User: The surface this nanobody covers takes in a helix face, a strand and nearby loops of KaiB, a bacterial circadian clock protein.

Target: MRRKASAPRDRPRGEQKWDFRLYVAGQTARSIAAVQNLNRICEEYAAVGCKIRVIDVMKCPQVAAGEQIVALPTLVLRVPGGPSRRVIGDLSNTEKVLTGLRLRP

Starting binder: QVQLVESGGGLVQAGDSLRLSCAASGRSIVLLSMGWFRQAPGKERERVASIGLVTGKTDYADSVKGRFTISRDNAKRTLYLQMNTLKPEDTAVYYCAARDIYNKDYWGQGTQVTVSS

A model of the two together, with the target as the first chain:
Amino acid sequence: MRRKASAPRDRPRGEQKWDFRLYVAGQTARSIAAVQNLNRICEEYAAVGCKIRVIDVMKCPQVAAGEQIVALPTLVLRVPGGPSRRVIGDLSNTEKVLTGLRLRP
Amino acid sequence: QVQLVESGGGLVQAGDSLRLSCAASGRSIVLLSMGWFRQAPGKERERVASIGLVTGKTDYADSVKGRFTISRDNAKRTLYLQMNTLKPEDTAVYYCAARDIYNKDYWGQGTQVTVSS
């Protein structure tokens, strides 16, 4: 009989850091906006904070291929034990980002 | 890479003013924000003021609101902190900090500000 992987016991919802990868195309206005908007969203809504890694596809294109990134900028939320969730664009609409990543209560 | 160099610290009397400067070098990386932090002996480093380099939005710690003003000169990539009505409680090492487009943070070496009563 295989043991079920244990989940953290007694941790309230929303105490996990949000684990983001943000894929951008160089140091463009859209890249700047996406990074700024993600930082703002994390500061305003992430109770425990965010882990953010910004990846410039122009410096390392093979990373985008491995993640099947088809448009830029793209935000990827890493979900432990589940498929990643994604939002394309400069992240200017906070409600669409939170809803698209299923981070709204 | 970005290098930050602070200047303008020193010893002053309570009620005096000082202006700190921070020069940022390194031109290949876009900076998103800059700010001033301080650390008094035996205390944790705390944010004093910040400014968004694209938005121009400023933010201040409550303890310095109305007394300190952050500003910048984009042509020279220089950040300023005008500190008025200084108090002994403002005594600390002041650090310039910046965040680049890839969310990497950069710190200066610090400049000592000492306010005697």

Where do they meet?

Model: All structures and binding effects here are computed predictions, not experimental findings. Numbering runs sequentially along each chain, without an antibody scheme.

The binder's CDR1 lies against target loop residue Gln27 and helix residues Ile32, Val35 and Gln36, while CDR2 touches Gln36. CDR3 reaches Gln27 and the helix too, along with the target's Val54 and Asp56 on the strand and Lys59 in a loop. Each mutant is made from, and compared with, the parent sequence, meaning the best binder so far.

User: In CDR1, binder Ile29 grazes target Gln27, and Val30 contacts Gln27 and Ile32. In CDR3, Tyr102 hydrogen-bonds to target Asp56 and rests against Gln27, Val54 and Lys59. So if I introduce p.Ile29Asn + p.Val30Tyr + p.Tyr102Phe, does predicted binding go down?

Model: Yes, it drops sharply, and no reliable pose emerges. Phenylalanine lacks the hydroxyl to bond with Asp56, a possible cause, but the three mutations cannot be separated here.

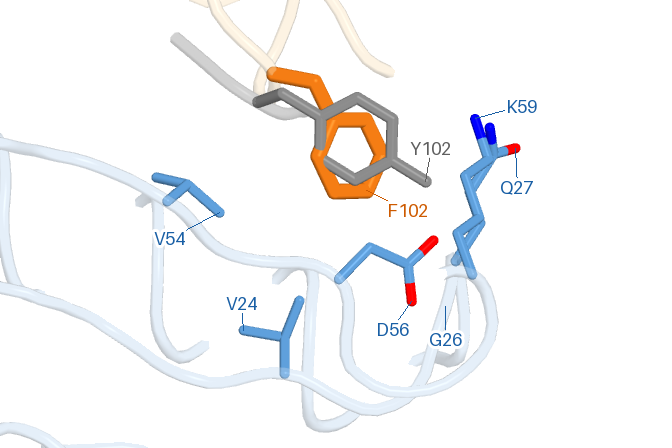
Close-up of p.Tyr102Phe near target Gln27, Val54, Asp56 and Lys59, with the old side chain gray, the new one orange and target residues blue. In every panel, a dashed line is a polar contact in that particular model; the discussion ignores those that don't recur across predictions.

User: Binder Ile29 brushes target Gln27, Arg99 in CDR3 brushes Asn39, and Tyr102 bonds to Asp56. Classify p.Ile29Thr + p.Arg99Tyr + p.Tyr102Asn as affinity-enhancing, affinity-reducing or neutral in the model.

Model: Strongly affinity-reducing, as modelled, with no dependable placement. Asparagine may be too short to replace the tyrosine, though the other mutations could contribute.

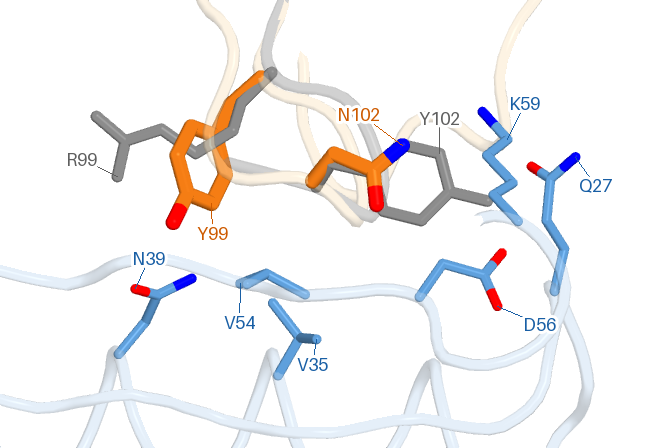
Close-up of p.Arg99Tyr + p.Tyr102Asn, overlaid on the parent pose, with target Asn39, Val54 and Asp56.

User: Binder Ser28 makes a backbone hydrogen bond to target Gln27, Thr55 in CDR2 skims Gln36, and Tyr102 bonds to Asp56. Does p.Ser28Arg + p.Thr55Asn + p.Tyr102His disrupt the predicted association?

Model: Yes, severely, and the binder's position becomes uncertain. Histidine can donate a hydrogen bond but may lack tyrosine's reach. Its share of the loss is unknown.

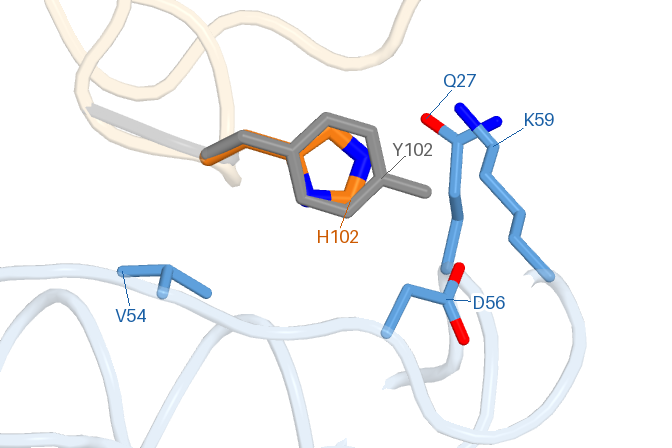
Close-up of p.Tyr102His, overlaid on the parent pose, with target Gln27, Val54, Asp56 and Lys59.

User: Binder Ile101 in CDR3 sits against target Gln27, Ser31 and Ile32. What does p.Ile101Met do to the computed strength of the complex?

Model: Nothing notable is predicted. Methionine touches the same residues, so one nonpolar side chain seems to stand in for the other. The parent sequence stays unchanged.

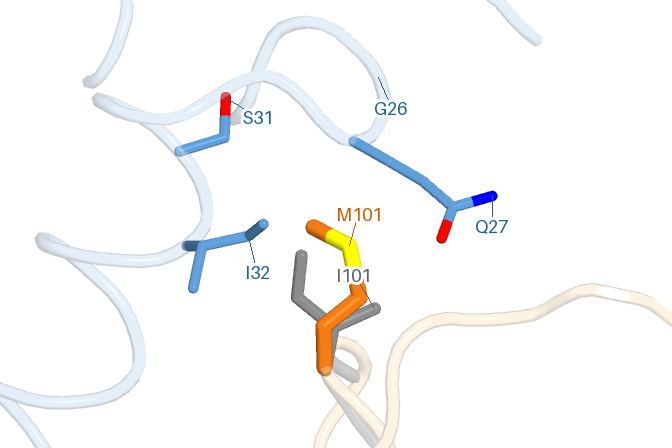
Close-up of p.Ile101Met, with the poses overlaid, beside target Gln27, Ser31 and Ile32.

User: Binder Ile29 grazes target Gln27, Gly52 in CDR2 has no steady contact, and Ile101 meets Gln27, Ser31 and Ile32. If I introduce p.Ile29Asn + p.Gly52Lys + p.Ile101Met, does predicted binding go down?

Model: No, it goes up, and this becomes the parent sequence. Asn29 hydrogen-bonds to target Gln27, Lys52 forms a salt bridge with Glu43 on the helix, and Met101 lies against Val35. The pose shifts, bringing binder Thr55 onto target Arg40 and Glu43. Binder Ser28 loses its bond to Gln27, Val30 its packing there, and Tyr102 its contact with Lys59.

Methionine alone was neutral, so the new polar pairings are plausible contributors, but neither is isolated.

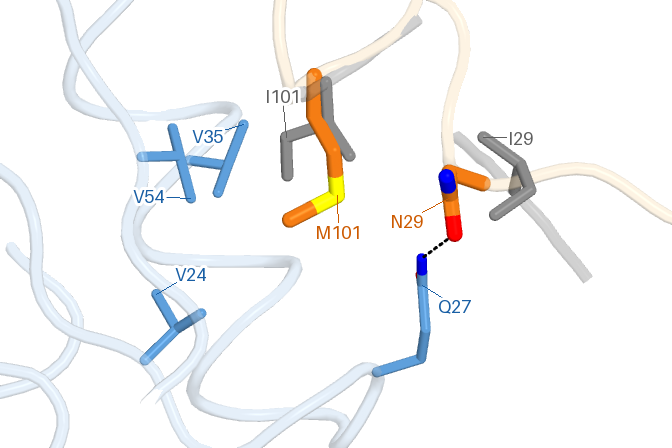
Close-up of p.Ile29Asn + p.Ile101Met, with the poses overlaid, beside target Val24, Gln27, Val35 and Val54.

User: Binder Met101 now rests on target Val35. How would you classify the predicted affinity effect of p.Met101Gln?

Model: Strongly affinity-reducing, and the model settles on no pose. Glutamine is about as long as methionine, so the likely problem is a polar amide against a nonpolar valine.

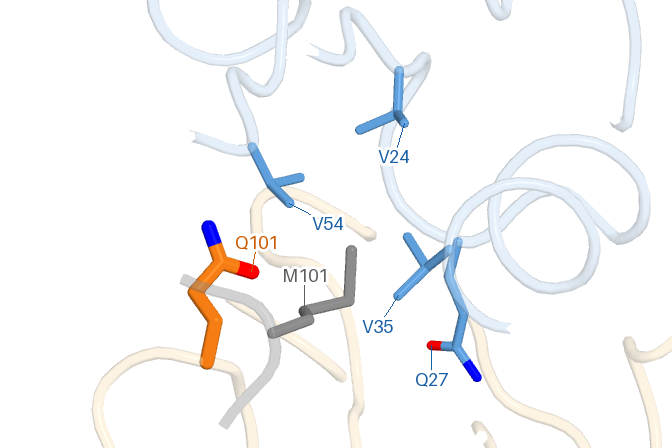
Close-up of p.Met101Gln with target Val24, Gln27, Val35 and Val54.

User: Binder Asn29 bonds to target Gln27, Leu32 in CDR1 covers Val35 and Asn39, and Tyr102 engages Val54 and Asp56. Does p.Asn29Tyr + p.Leu32Gly + p.Tyr102Trp disrupt the modelled association?

Model: Yes, badly, leaving no trustworthy pose. The mutant removes an amide, a nonpolar side chain and a hydroxyl, and any of those losses could matter.

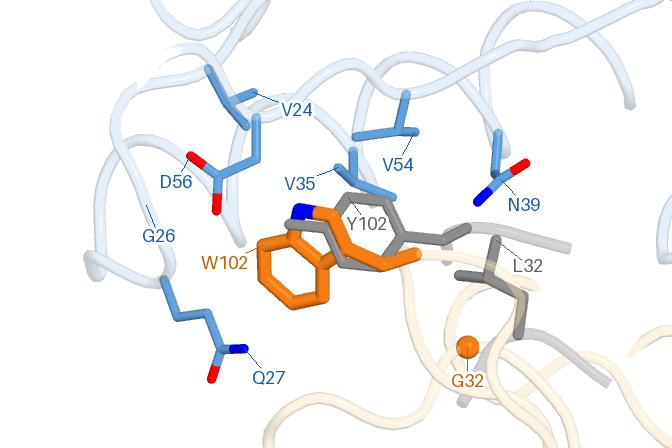
Close-up of p.Leu32Gly + p.Tyr102Trp with target Val35, Asn39, Val54 and Asp56.

User: Binder Leu32 touches target Val35 and Asn39, the binder's own Val54 in CDR2 touches Gln36, and Asn103 in CDR3 skims Ile52. What does p.Leu32Tyr + p.Val54Tyr + p.Asn103Gln do to the complex's predicted strength?

Model: It weakens it. Tyr32 meets target Gln36 and Asn39, Tyr54 meets Ile32 and Gln36, and Gln103 settles on Ile52. The pose shifts, adding contacts around target Gln27 and Ser31, but binder Lys52 and Thr55 lose their packing at the Arg40 and Glu43 end of the helix. The bulky rings may push CDR2 away from there.

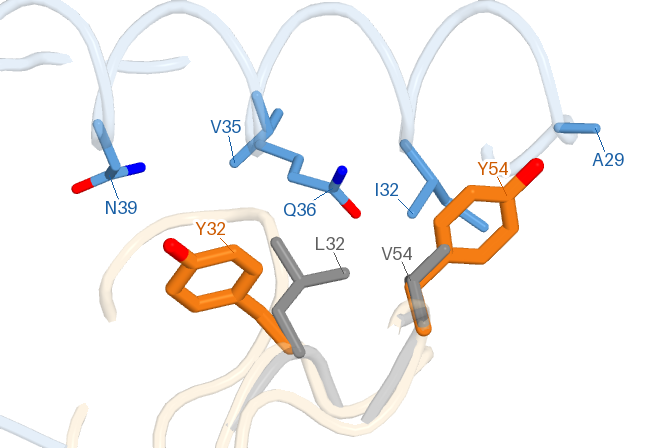
Close-up of p.Leu32Tyr + p.Val54Tyr, with the poses overlaid, beside target Ile32, Val35, Gln36 and Asn39.

User: Binder Val30 now touches only target Ile32. If I introduce p.Val30Tyr, does predicted binding go down?

Model: No, it goes up, and the mutation joins the parent sequence. Tyr30 spreads across target Ile32, Val35 and Gln36, hydrogen-bonds to Gln36, and bonds to Gln27 through the backbone. Binder Met101 gains contact with target Ile32, while binder Leu32 leaves Val35.

A broad ring with a polar tip probably suits this partly nonpolar helix face. The first mutant carried this mutation too, so a losing combination can contain a change that helps in another background.

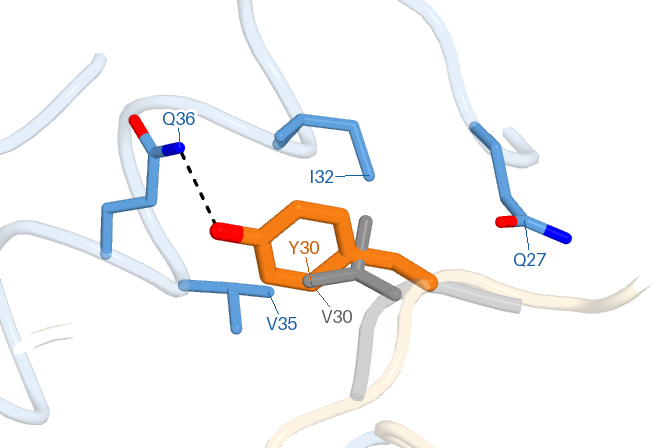
Close-up of p.Val30Tyr with target Gln27, Ile32, Val35 and Gln36.

User: Binder Ser28 has no steady contact now, Tyr30 covers the target helix, and Tyr102 engages target Val54, Asp56 and Lys59. Classify p.Ser28Asp + p.Tyr30Arg + p.Tyr102Ile by predicted affinity.

Model: Strongly affinity-reducing, with no convincing pose. Losing both tyrosines, with their rings and hydroxyls, is the likeliest explanation.

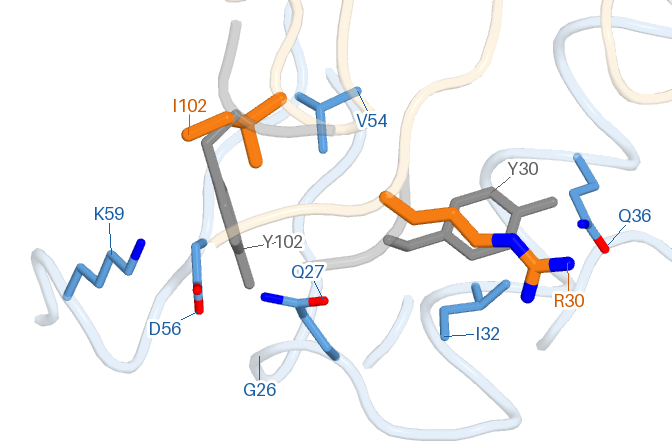
Close-up of p.Tyr30Arg + p.Tyr102Ile with target Ile32, Gln36, Val54 and Asp56.

User: Does p.Ser28Asp alone, at that position without steady contact, disrupt the predicted association?

Model: Yes, association is expected to weaken, though less than in the triple mutant. Asp28 actually gains a backbone hydrogen bond to target Gln27, so the contacts do not explain the decline.

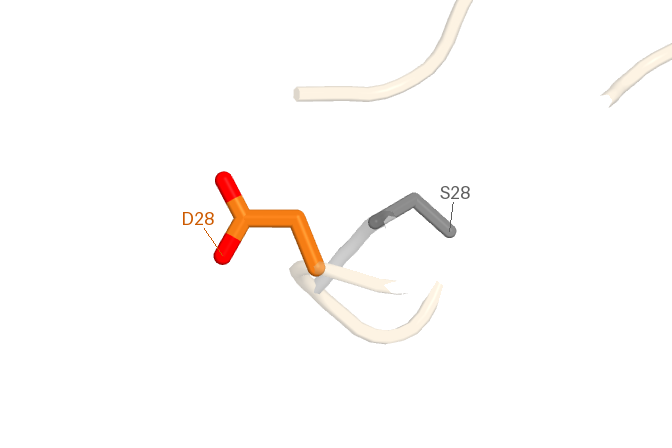
Close-up of p.Ser28Asp, with no target residue near enough to be drawn.

User: Binder Tyr102 lies on target Val54, Asp56 and Lys59 and hydrogen-bonds to Asp56. What does p.Tyr102Phe alone do to the computed strength of the complex?

Model: It weakens it greatly in the prediction. Phe102 still touches target Val24, Gln27, Val54 and Asp56, but the Asp56 bond and Lys59 contact vanish. Binder Asn29 and Tyr30 also lose their bonds to Gln27, although Leu32 regains target Val35. Only a hydroxyl is removed, which suggests that its bond to the acidic Asp56 helps position the wider interface.

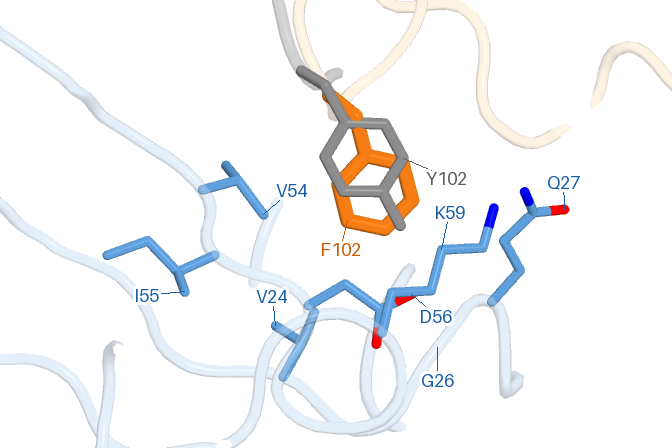
Close-up of p.Tyr102Phe with target Val24, Gln27, Val54, Asp56 and Lys59.

User: The binder's Val54 nestles against target Gln36, Asn39 and Arg40. If I introduce p.Val54Leu, does predicted binding go down?

Model: Yes, it drops steeply. Leu54 keeps only Gln36, and the pose shifts. Binder Tyr30 loses its packing on target Val35 and Gln36, and Lys52 its packing on Glu43. Tyrosine here also appeared in a shifted, weaker mutant, so this spot probably has little room for anything larger than valine.

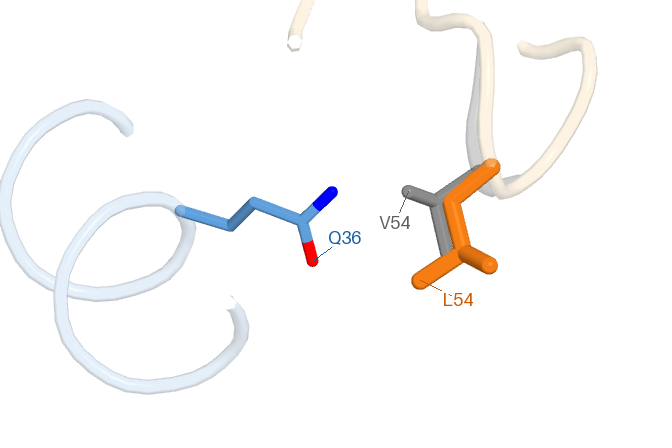
Close-up of p.Val54Leu, with the poses overlaid, beside target Gln36.

User: Binder Asn29, Tyr30 and Tyr102 hydrogen-bond through their side chains or backbone to target Gln27, Gln36 and Asp56. How does the model classify p.Asn29Trp + p.Tyr30Phe + p.Tyr102Phe?

Model: As strongly affinity-reducing. In a shifted pose, Trp29 only grazes target Ile32, Phe30 touches Gln27, and Phe102 meets Val24, Gln27, Val54 and Asp56. None keeps its hydrogen bonds, so aromatic packing seems a poor substitute, although p.Tyr102Phe is damaging enough by itself to account for the result.

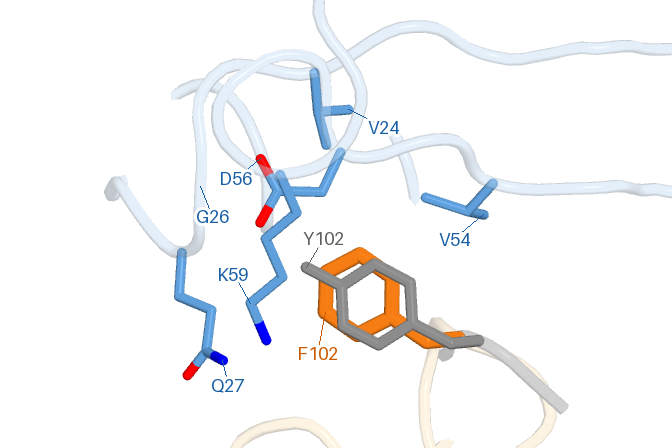
Close-up of p.Tyr102Phe with target Val24, Gln27, Val54 and Asp56.

User: Binder Tyr102 both covers target Val54 and bonds to Asp56. Does p.Tyr102Asn disrupt the predicted association?

Model: Yes, heavily, and no clear pose remains. Asparagine offers a hydrogen-bond donor, but probably lacks the reach and flat surface to do both jobs.

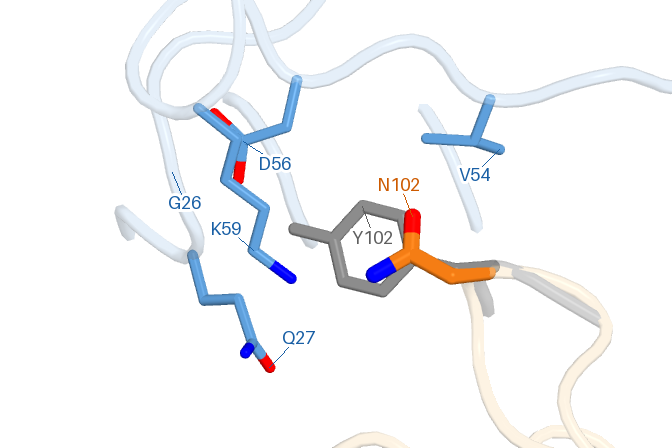
Close-up of p.Tyr102Asn, overlaid on the parent pose, with target Val54, Asp56 and Lys59.

User: That same tyrosine touches both target Asp56 and Lys59. What does p.Tyr102Lys do to the modelled strength of the complex?

Model: It weakens it greatly, and the model cannot place the binder reliably. Lysine could in principle pair with Asp56, but it has no ring for target Val54 and may be repelled by Lys59. Opposite charge alone appears insufficient.

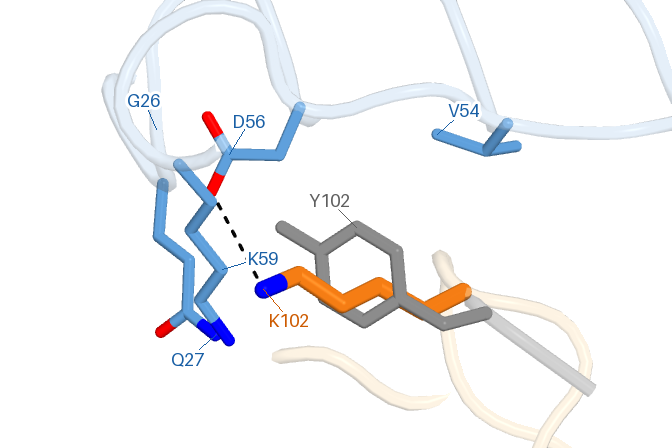
Close-up of p.Tyr102Lys with target Gln27, Val54, Asp56 and Lys59.

User: Binder Tyr30 covers the target helix, Lys57 in CDR2 forms a salt bridge with Glu43, and Met101 touches Gln27, Ile32 and Val35. If I introduce p.Tyr30Leu + p.Lys57Asp + p.Met101Leu, does predicted binding go down?

Model: Yes, it falls sharply, with no credible pose. Aspartate would be expected to repel Glu43, and leucine cannot make Tyr30's side-chain hydrogen bond. Leu101 stays nonpolar, but its own effect cannot be read from this combination.

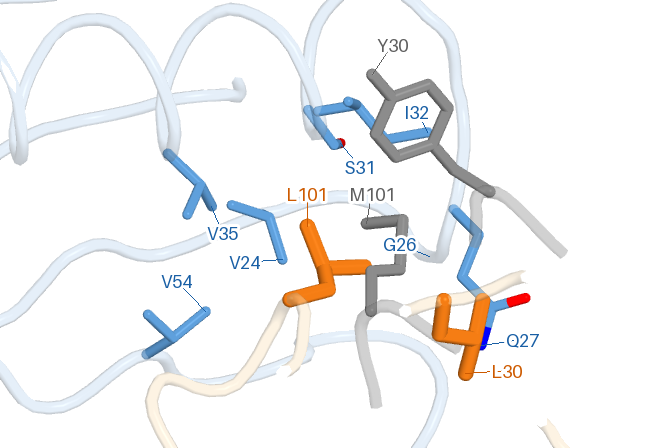
Close-up of p.Tyr30Leu + p.Met101Leu with target Gln27, Ser31, Ile32 and Val35.

User: Binder Tyr30 bonds to target Gln36, Leu32 now just brushes Val35 and Asn39, and Tyr102 bonds to Asp56. Classify the predicted affinity effect of p.Tyr30Asp + p.Leu32Asn + p.Tyr102Trp.

Model: Strongly affinity-reducing, with the pose unresolved. Aspartate probably sits poorly against target Ile32 and Val35, and tryptophan holds its hydrogen-bond donor in a different place from tyrosine's. Neither effect is isolated.

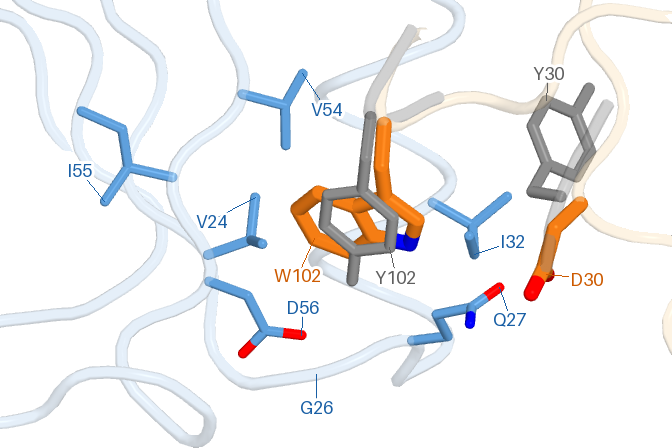
Close-up of p.Tyr30Asp + p.Tyr102Trp, overlaid on the parent pose, with target Gln27, Ile32, Val54 and Asp56.

User: Starting from those same contacts with the target helix and Asp56, does p.Tyr30Asp + p.Leu32Phe + p.Tyr102Ser disrupt the predicted association?

Model: Yes, severely, again without a reliable pose. Serine keeps a hydroxyl but probably holds it too near the backbone to reach Asp56. The other mutations may add to the loss.

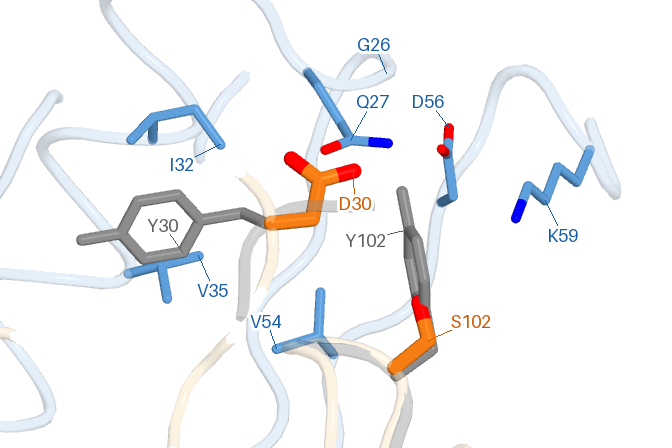
Close-up of p.Tyr30Asp + p.Tyr102Ser, overlaid on the parent pose, with target Ile32, Val35, Val54 and Asp56.

User: Which design comes out best overall?

Model: The one carrying p.Ile29Asn + p.Val30Tyr + p.Gly52Lys + p.Ile101Met. It is predicted to bind far better than the starting binder, with a confidently modelled interface.

Its sequence: QVQLVESGGGLVQAGDSLRLSCAASGRSNYLLSMGWFRQAPGKERERVASIKLVTGKTDYADSVKGRFTISRDNAKRTLYLQMNTLKPEDTAVYYCAARDMYNKDYWGQGTQVTVSS

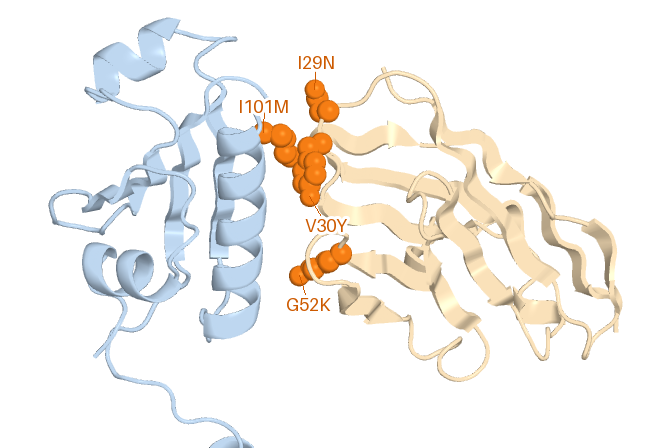
The whole final complex, with the target pale blue, the binder pale orange and side chains that differ from the start as orange spheres.

User: What does this target want from a binder?

Model: The predictions favor a tyrosine at binder position 102, with its ring on target Val54 and its hydroxyl bonded to Asp56. Every mutant replacing it fares far worse, including the single changes to phenylalanine, asparagine and lysine. They favor another tyrosine at position 30, covering target Ile32 and Val35 and bonding to Gln36. Position 101 suits a nonpolar side chain such as methionine, and position 54 a compact valine against the helix.

Around that core, the favored design pairs binder Asn29 with target Gln27, rests Thr55 on Arg40 and Glu43, and offers Lys52 and Lys57 to the acidic Glu43, though none of these is tested alone.

The predictions argue against glutamine at binder position 101, extra bulk at 54 and aspartate at 28. More tentatively, they also disfavor a negative charge facing target Glu43.